Client: The site on this plant peptidylprolyl isomerase is mostly helical, with greasy side chains lying among charged ones. How can a binder cover the former without stranding the latter away from water?

The target sequence is: MVLDCDCHNVKALYRRAQVYMEIADLILAELDIKKAIEADPQNREVKLLQKSLKQLQAESNKRDAKFYANMFARVTKDSSVATKVGYFACD

The starting design, an 89-residue minibinder, is: MSRMELMMNIAKTFRNYAHKGVASGMAARRKTHLYLEQGVSVEKILEVMKEVLEMHLDYTSDPREIRRYRRAFRVAKAVLEEIKAELSN

Predicted starting complex, target first:
Amino acid sequence: MVLDCDCHNVKALYRRAQVYMEIADLILAELDIKKAIEADPQNREVKLLQKSLKQLQAESNKRDAKFYANMFARVTKDSSVATKVGYFACD
Amino acid sequence: MSRMELMMNIAKTFRNYAHKGVASGMAARRKTHLYLEQGVSVEKILEVMKEVLEMHLDYTSDPREIRRYRRAFRVAKAVLEEIKAELSN
């Protein structure tokens, strides 16, 4: 089944989200799970997969909380640069 | 897509790949296209990837994590170069 041609196929979206979860790409897994829910809101298997994803996201956030805090602090320390980034993006 | 949003996206990707020891060209390709669709240039993606790599390398002294971050970067950069070439044709 060609996913690019059948992006609304719930079963294919479910399987691809599982693959993304296995490789820990939780951003792409979430995108496919959301598409699957939109296509079949009553699908219990997809809802269960979403719960598993949320657990993986929570575990990832807890594992790396200190790293994200340090990164956010570095970005916030450059907040005058963040204002200039907004200006820069407008150019 | 703002620079901060791009940076967070890339950082989460690298952290999760490094944790699992896996770097996926398939996922990197899809993500690159998602960024391009939101108006981010190939050059901006590379710039932010380099910054995120530096932050990861500054955070850890574990040689295993260093190898995994560098692999994640190499896979993503190779994909960027492929897509850049495709756009030029």
């Amino acid at each position: 089944m060609v996913l690019d041609c059948d992006c609304h196929n719930v079963k294919a979206l479910y399987r691809r989200a599982q693959v993304y979860m296995e490789i820990a790409d939780l951003i792409l897994a979430e995108l496919d799970i959301k598409k699957a829910i939109e296509a079949d809101p009553q699908n219990r298997e997809v809802k269960l997969l979403q719960k598993s994803l949320k657990q993986l996201q929570a575990e990832s956030n807890k594992r790396d909380a200190k790293f994200y805090a340090n990164m956010f602090a570095r970005v916030t320390k450059d907040s005058s640069v963040a204002t200039k980034v907004g200006y820069f993006a407008c150019d | 897509m703002s620079r901060m949003e791009l940076m967070m996206n890339i950082a989460k990707t690298f952290r999760n790949y490094a944790h699992k020891g896996v770097a996926s060209g398939m996922a990197a390709r899809r993500k690159t296209h998602l960024y391009l669709e939101q108006g981010v240039s190939v050059e901006k993606i590379l710039e932010v990837m380099k910054e995120v790599l530096e932050m990861h390398l500054d955070y850890t002294s574990d040689p295993r994590e260093i190898r995994r971050y560098r692999r994640a970067f190499r896979v993503a950069k190779a994909v960027l170069e492929e897509i850049k070439a495709e756009l030029s044709n």

Consultant: We can take each candidate against the current lead, the best design up to that point. All structures and effects here come from a prediction model, and real binding may differ.

Client: The first candidate changes binder methionine 55 to isoleucine, histidine 56 to serine and serine 88 to alanine. Met55 rests on target Met71 and Arg74, His56 on target Phe67, and Ser88 has no steady contact. Could this cost the binder some grip?

Consultant: No, the predicted grip tightens, and this becomes the current lead. Ile55 keeps both partners and adds Phe67, Ser56 still touches Phe67, and Ala88 makes no lasting contact. Branched isoleucine may fit this greasy patch better, but no single mutation can take the credit.

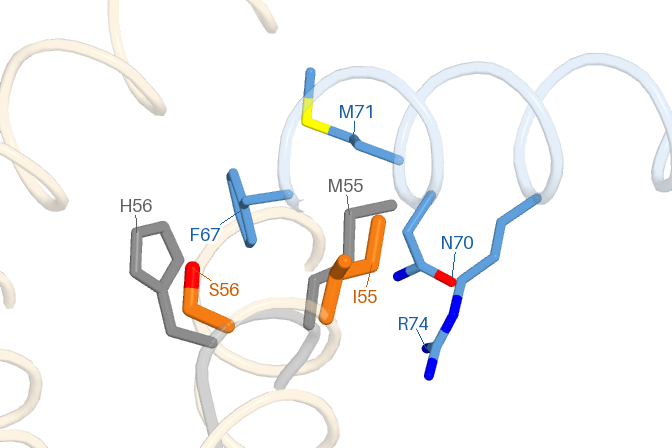
Methionine 55 to isoleucine and histidine 56 to serine beside target Phe67, Met71 and Arg74, with old side chains gray, new ones orange and target residues blue. The close-ups each come from a single predicted structure, whose polar contacts are dashed; the discussion ignores those that don't recur across predictions.

Client: Ile55, on the binder's third helix, now covers target Phe67, Met71 and Arg74. Does isoleucine 55 to aspartate push affinity up or down?

Consultant: Far down, by prediction. No reliable bound arrangement emerges, so there are no contacts to read. Burying a carboxylate against Phe67 and Met71 probably costs more than nearby Arg74 can repay.

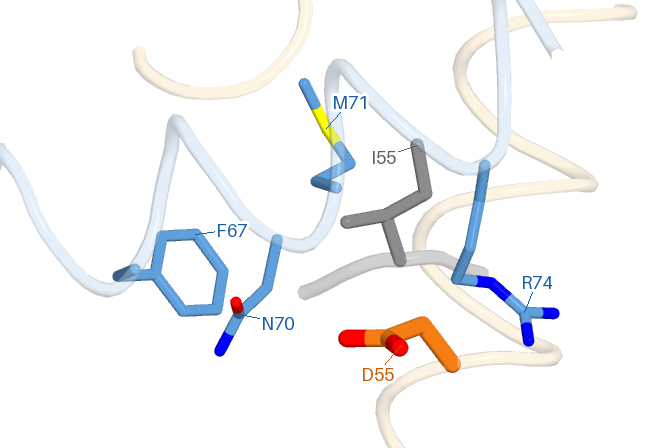
Isoleucine 55 to aspartate, with target Phe67, Asn70, Met71 and Arg74.

Client: Ala27, on the second helix, only grazes target Tyr20, Ile23, Asp25 and Leu28. Is alanine 27 to glutamate bad news for binding?

Consultant: Yes, very bad news in the model. Glu27 hydrogen-bonds to Tyr20 and lies against Leu28, but the binder shifts, and its Met4, Met7 and Met8 lose contacts while the latter two find others. There may be little room here.

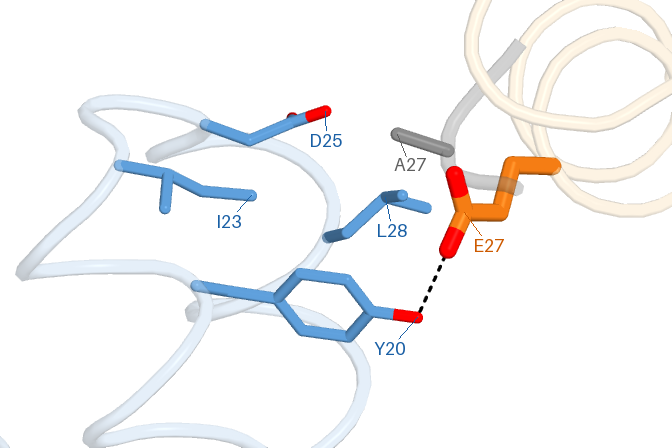
Alanine 27 to glutamate, with target Tyr20, Ile23, Asp25 and Leu28.

Client: Binder Tyr59 lies against target Lys66, Phe67 and Asn70, and hydrogen-bonds to the Phe67 backbone. Could tyrosine 59 to leucine loosen the grip?

Consultant: No, the modelled grip tightens, giving a new current lead. Leu59 gives up Lys66 and the hydrogen bond, keeps Phe67 and Asn70, and reaches target Met71. A snug nonpolar fit seems worth more here than that bond.

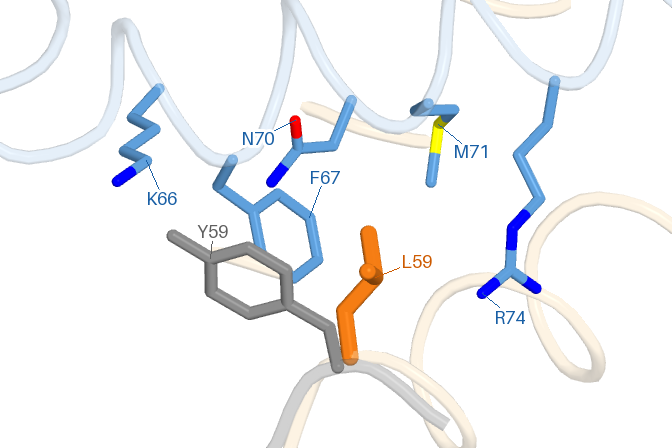
Tyrosine 59 to leucine, with target Lys66, Phe67, Asn70 and Met71.

Client: Arg15, on the first helix, forms a salt bridge with target Asp64 and leans on Phe67 and Tyr68. Which way does arginine 15 to asparagine move affinity?

Consultant: Neither way, the prediction suggests, so the lead stands. Asn15 touches Asp64 and Phe67 without a salt bridge, while binder Met7 and Met8 gain contact with target Met71. Either the bridge contributes little or those gains offset its loss.

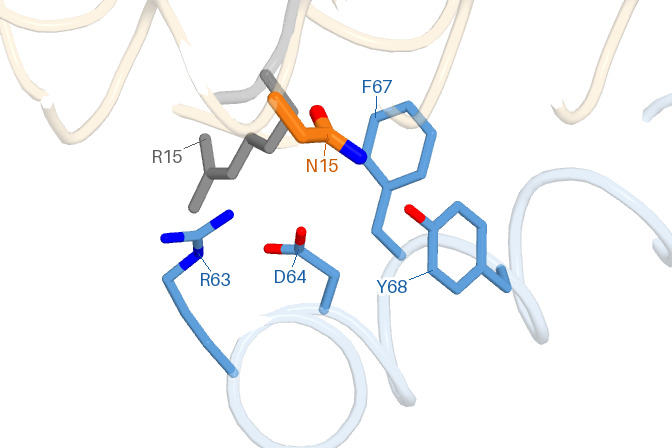
Arginine 15 to asparagine, with target Asp64, Phe67 and Tyr68.

Client: Next come tyrosine 17 to tryptophan, lysine 20 to leucine and alanine 27 to leucine together. Binder Tyr17 touches target Ile23 and hydrogen-bonds to Asp25, Lys20 rests on target Ala24, and Ala27 skims the surface. Is this bad news?

Consultant: Yes, predicted binding is far weaker. Trp17 bonds to the Ile23 backbone instead of Asp25, Leu20 hardly reaches Ala24, Leu27 meets Ile23, and the binder shifts. Both enlargements of Ala27 come with a shift, which suggests crowding, though the other mutations may share the blame.

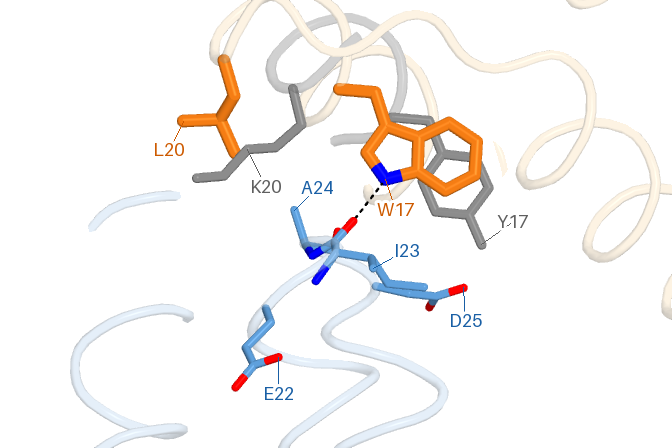
Tyrosine 17 to tryptophan and lysine 20 to leucine, with target Ile23, Ala24 and Asp25.

Client: Could asparagine 9 to aspartate, alanine 11 to valine and leucine 59 to isoleucine together cost some grip? The old residues touch, respectively, target Ile27, target Met71, and target Phe67, Asn70 and Met71.

Consultant: Yes, the expected grip loosens greatly. Asp9 stays on Ile27, Val11 turns to target Phe67 and Tyr68, and both Val11 and Ile59 miss Met71. Uncovering Met71 or placing a charge against Ile27 could each hurt, and the effects cannot be separated.

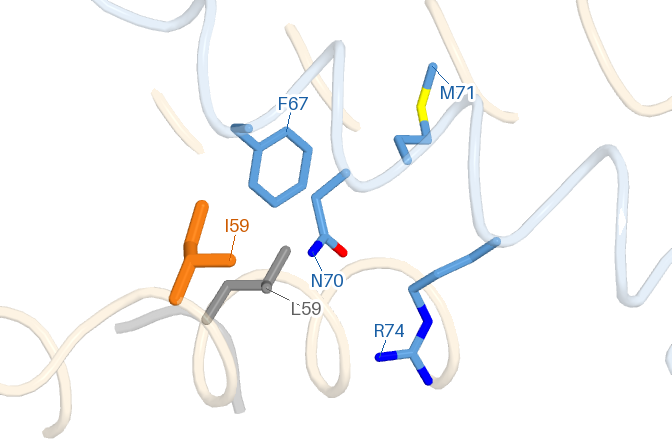
Leucine 59 to isoleucine, with target Phe67, Asn70, Met71 and Arg74.

Client: Lys31, on the second helix, makes a salt bridge with target Asp25 and lies across Ile27 and Leu28. Does lysine 31 to tyrosine raise or lower affinity?

Consultant: It lowers predicted affinity sharply. Tyr31 keeps all three partners, with a hydrogen bond replacing the bridge. Elsewhere contacts rearrange, and binder Ala11 leaves target Met71. The long ring may disturb the seating, though its own contacts do not explain the drop.

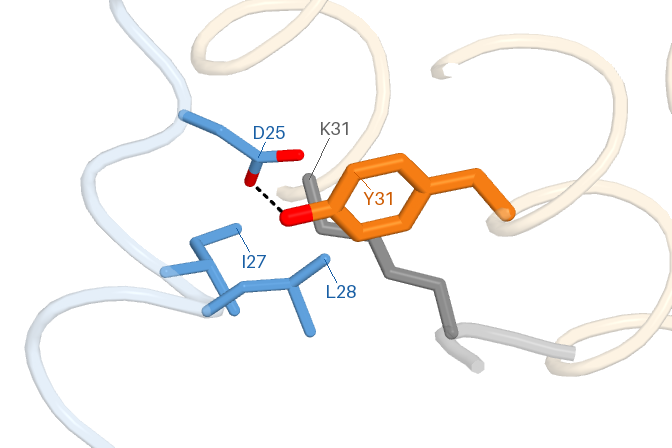
Lysine 31 to tyrosine, with target Asp25, Ile27 and Leu28.

Client: Binder Asn9 sits against target Ile27. Would asparagine 9 to tryptophan be bad news?

Consultant: Yes, the computed loss is large. Trp9 still touches only Ile27, while binder Tyr17 slips off target Ile23 and binder Asp58 loses packing against target Arg74. The indole may add bulk with no pocket to receive it.

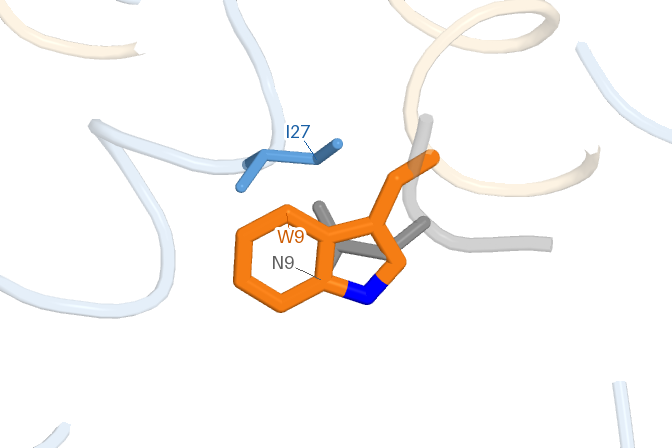
Asparagine 9 to tryptophan, with target Ile27.

Client: Binder Asn16 hydrogen-bonds to target Ser60, Arg63 and the backbone of Ala24. Could asparagine 16 to tyrosine weaken the grip?

Consultant: Yes, the predicted grip loosens. Tyr16 lies against target Ala24, Asp25 and Leu26 but makes none of those bonds. A compact amide, able to donate and accept, probably links these parts of the target as a ring cannot.

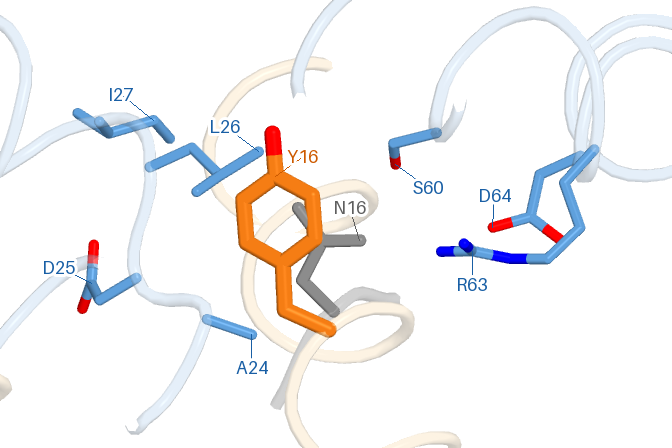
Asparagine 16 to tyrosine, with target Ala24, Asp25, Leu26, Ser60 and Arg63.

Client: Met4, near the start of the binder, touches target Phe72 and Val75. Does methionine 4 to leucine send affinity up or down?

Consultant: Down, in the model. Leu4 keeps Phe72 but loses Val75. Both side chains are greasy, so the difference probably lies in methionine's longer, more flexible reach.

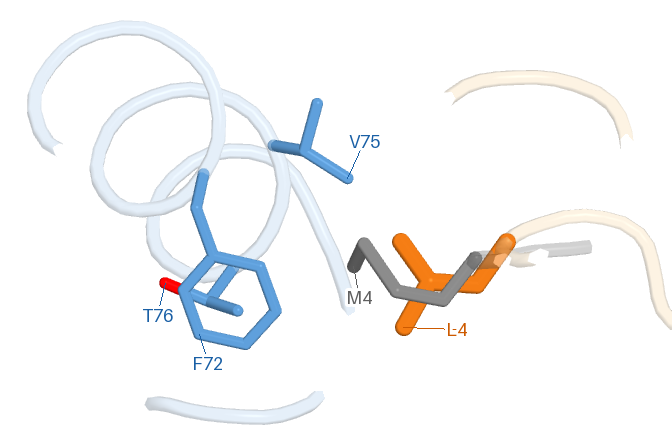
Methionine 4 to leucine, with target Phe72, Val75 and Thr76.

Client: Glu51, on the third helix, just brushes target Val75. Is glutamate 51 to tryptophan bad news?

Consultant: Yes, binding is expected to suffer badly. Trp51 spreads over target Met71, Arg74, Val75 and Asp78, yet binder Asn16 loses its bonds to target Ser60 and Arg63. The ring may act as a wedge, gaining contact at one end and spoiling it at the other.

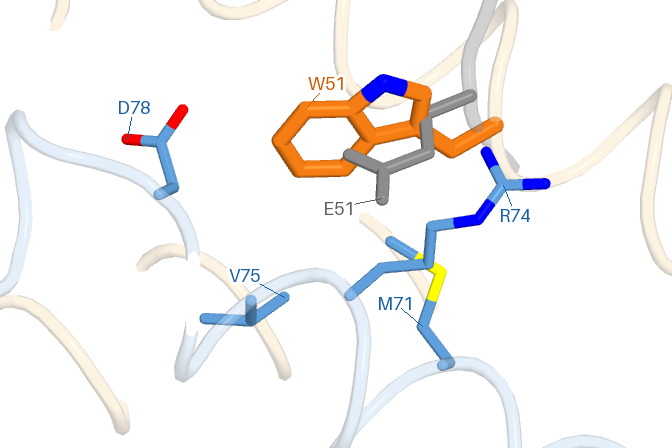
Glutamate 51 to tryptophan, with the old binder overlaid on the new pose beside target Met71, Arg74, Val75 and Asp78.

Client: Now take lysine 12 to leucine, arginine 15 to asparagine and serine 56 to valine. Binder Lys12 rests on target Tyr68, Arg15 bridges to target Asp64, and Ser56 grazes target Phe67 and Met71. Could the grip suffer?

Consultant: Yes, the modelled grip is much looser. Leu12 keeps Tyr68, Asn15 hydrogen-bonds to Asp64 and Val56 presses on Phe67, but binder Asn16 again loses Ser60 and Arg63. Since Asn15 alone is tolerated, suspicion falls on the other mutations or the combination.

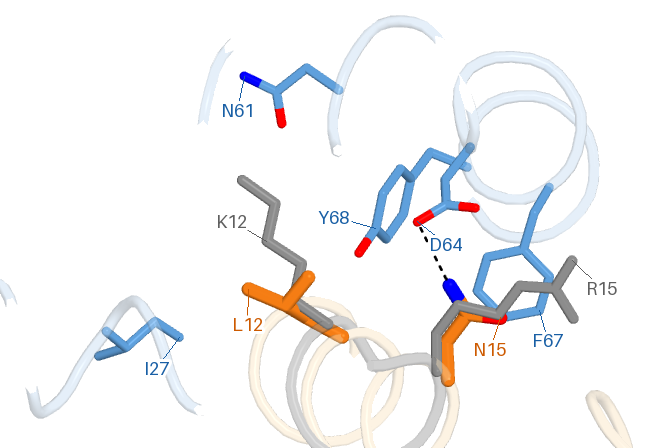
Arginine 15 to asparagine and lysine 12 to leucine, with target Asp64, Phe67 and Tyr68.

Client: The current lead still has Lys31, paired with target Asp25 and lying over Ile27 and Leu28. Does lysine 31 to histidine push affinity up or down?

Consultant: Up, by prediction, and this becomes the current lead. His31 hydrogen-bonds to Asp25 and nestles against all three residues. Tyrosine has the same partners, so contacts alone do not explain the difference. Perhaps the smaller ring fits without disturbing the rest.

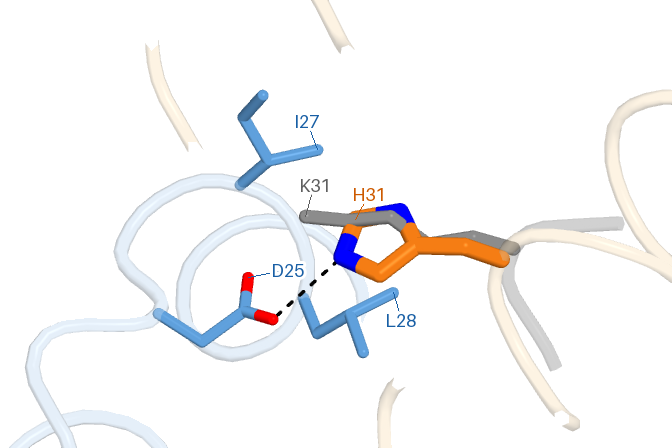
Lysine 31 to histidine, with target Asp25, Ile27 and Leu28.

Client: Are histidine 19 to tryptophan, arginine 30 to leucine and leucine 59 to methionine bad news together? Binder His19 hydrogen-bonds to target Arg63 and Asp64. Binder Arg30 bonds to target Tyr20, bridges to Asp32 and touches Leu28, though near positive Arg16 and Lys35. Leu59 covers target Phe67, Asn70 and Met71.

Consultant: Yes, predicted binding falls steeply. Trp19 merely rests on Arg63, Leu30 keeps only Leu28, and Met59 retains leucine's partners. The lost polar bonds plausibly outweigh any relief from charge repulsion, though no mutation is isolated.

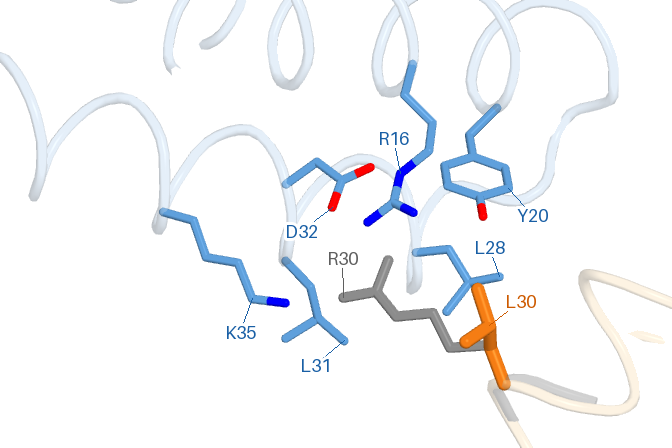
Arginine 30 to leucine, with target Arg16, Tyr20, Leu28, Asp32 and Lys35.

Client: Binder Arg15 still pairs with target Asp64 beside Phe67 and Tyr68. Could arginine 15 to phenylalanine cost some grip?

Consultant: Yes, a great deal in the model. Phe15 touches the same residues without the bridge, and binder Asn16 loses its bonds to target Ser60 and Arg63. Asparagine manages without the bridge, so the likelier trouble is a rigid, nonpolar ring against Asp64.

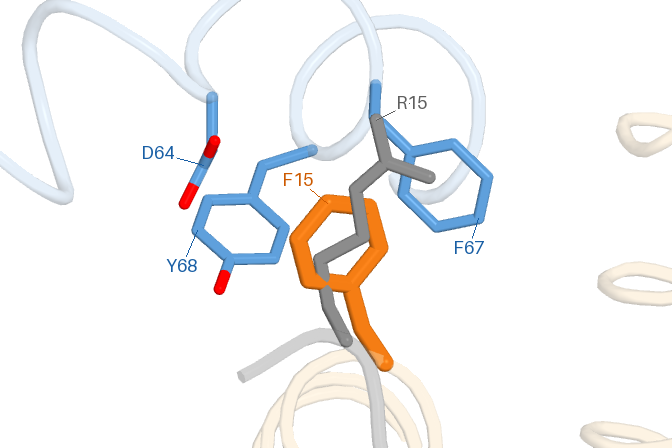
Arginine 15 to phenylalanine, with target Asp64, Phe67 and Tyr68.

Client: Binder Ala11 sits on target Met71. Which way does alanine 11 to tyrosine take affinity?

Consultant: Down, as computed. Tyr11 leaves Met71, lies on target Phe67, and hydrogen-bonds to Asp64 and the Arg63 backbone. Binder Met4 and Met7 both lose target Val75. A small residue probably lets the first helix sit close.

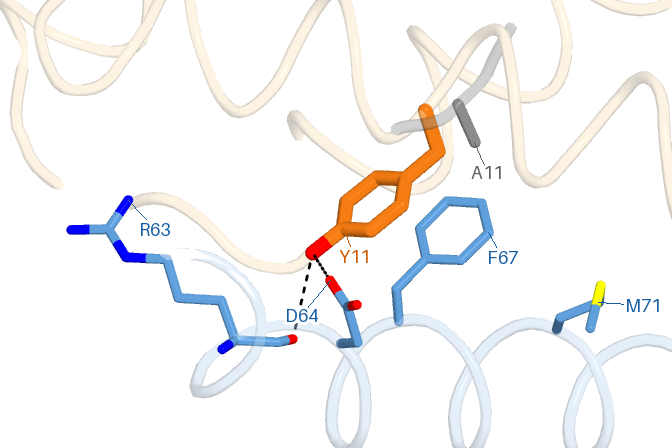
Alanine 11 to tyrosine, with target Arg63, Asp64, Phe67 and Met71.

Client: Which design comes out best overall?

Consultant: The one carrying His31, Ile55, Ser56, Leu59 and Ala88. It has a confidently modelled interface and is predicted to bind far better than the start.

Its sequence is: MSRMELMMNIAKTFRNYAHKGVASGMAARRHTHLYLEQGVSVEKILEVMKEVLEISLDLTSDPREIRRYRRAFRVAKAVLEEIKAELAN

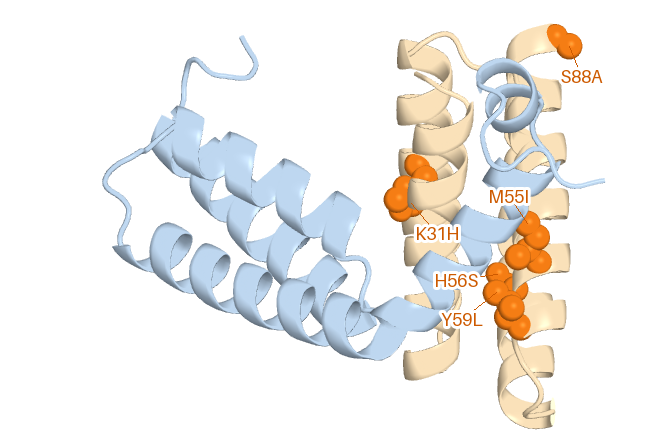
The final complex, with the target pale blue, the binder pale orange and side chains that differ from the start as orange spheres.

Client: What does this target want from a binder?

Consultant: The predictions favor well-fitted nonpolar cover for target Phe67, Tyr68, Met71, Phe72 and Val75, supplied by binder Met4, Met7, Met8, Ala11, Ile55 and Leu59. Polar partners surround that patch: binder Asn16 for target Ala24, Ser60 and Arg63, His31 for target Asp25, and a polar residue at binder position 15 for target Asp64. Binder His19 and Arg30 also look worth keeping, though they change only in combination.

They favor keeping binder positions 11 and 27 small, and avoiding a negative charge at 55, tyrosine at 31, and bulky rings at 9, 15, 16 and 51. An added contact seems to help only when the rest of the interface stays seated.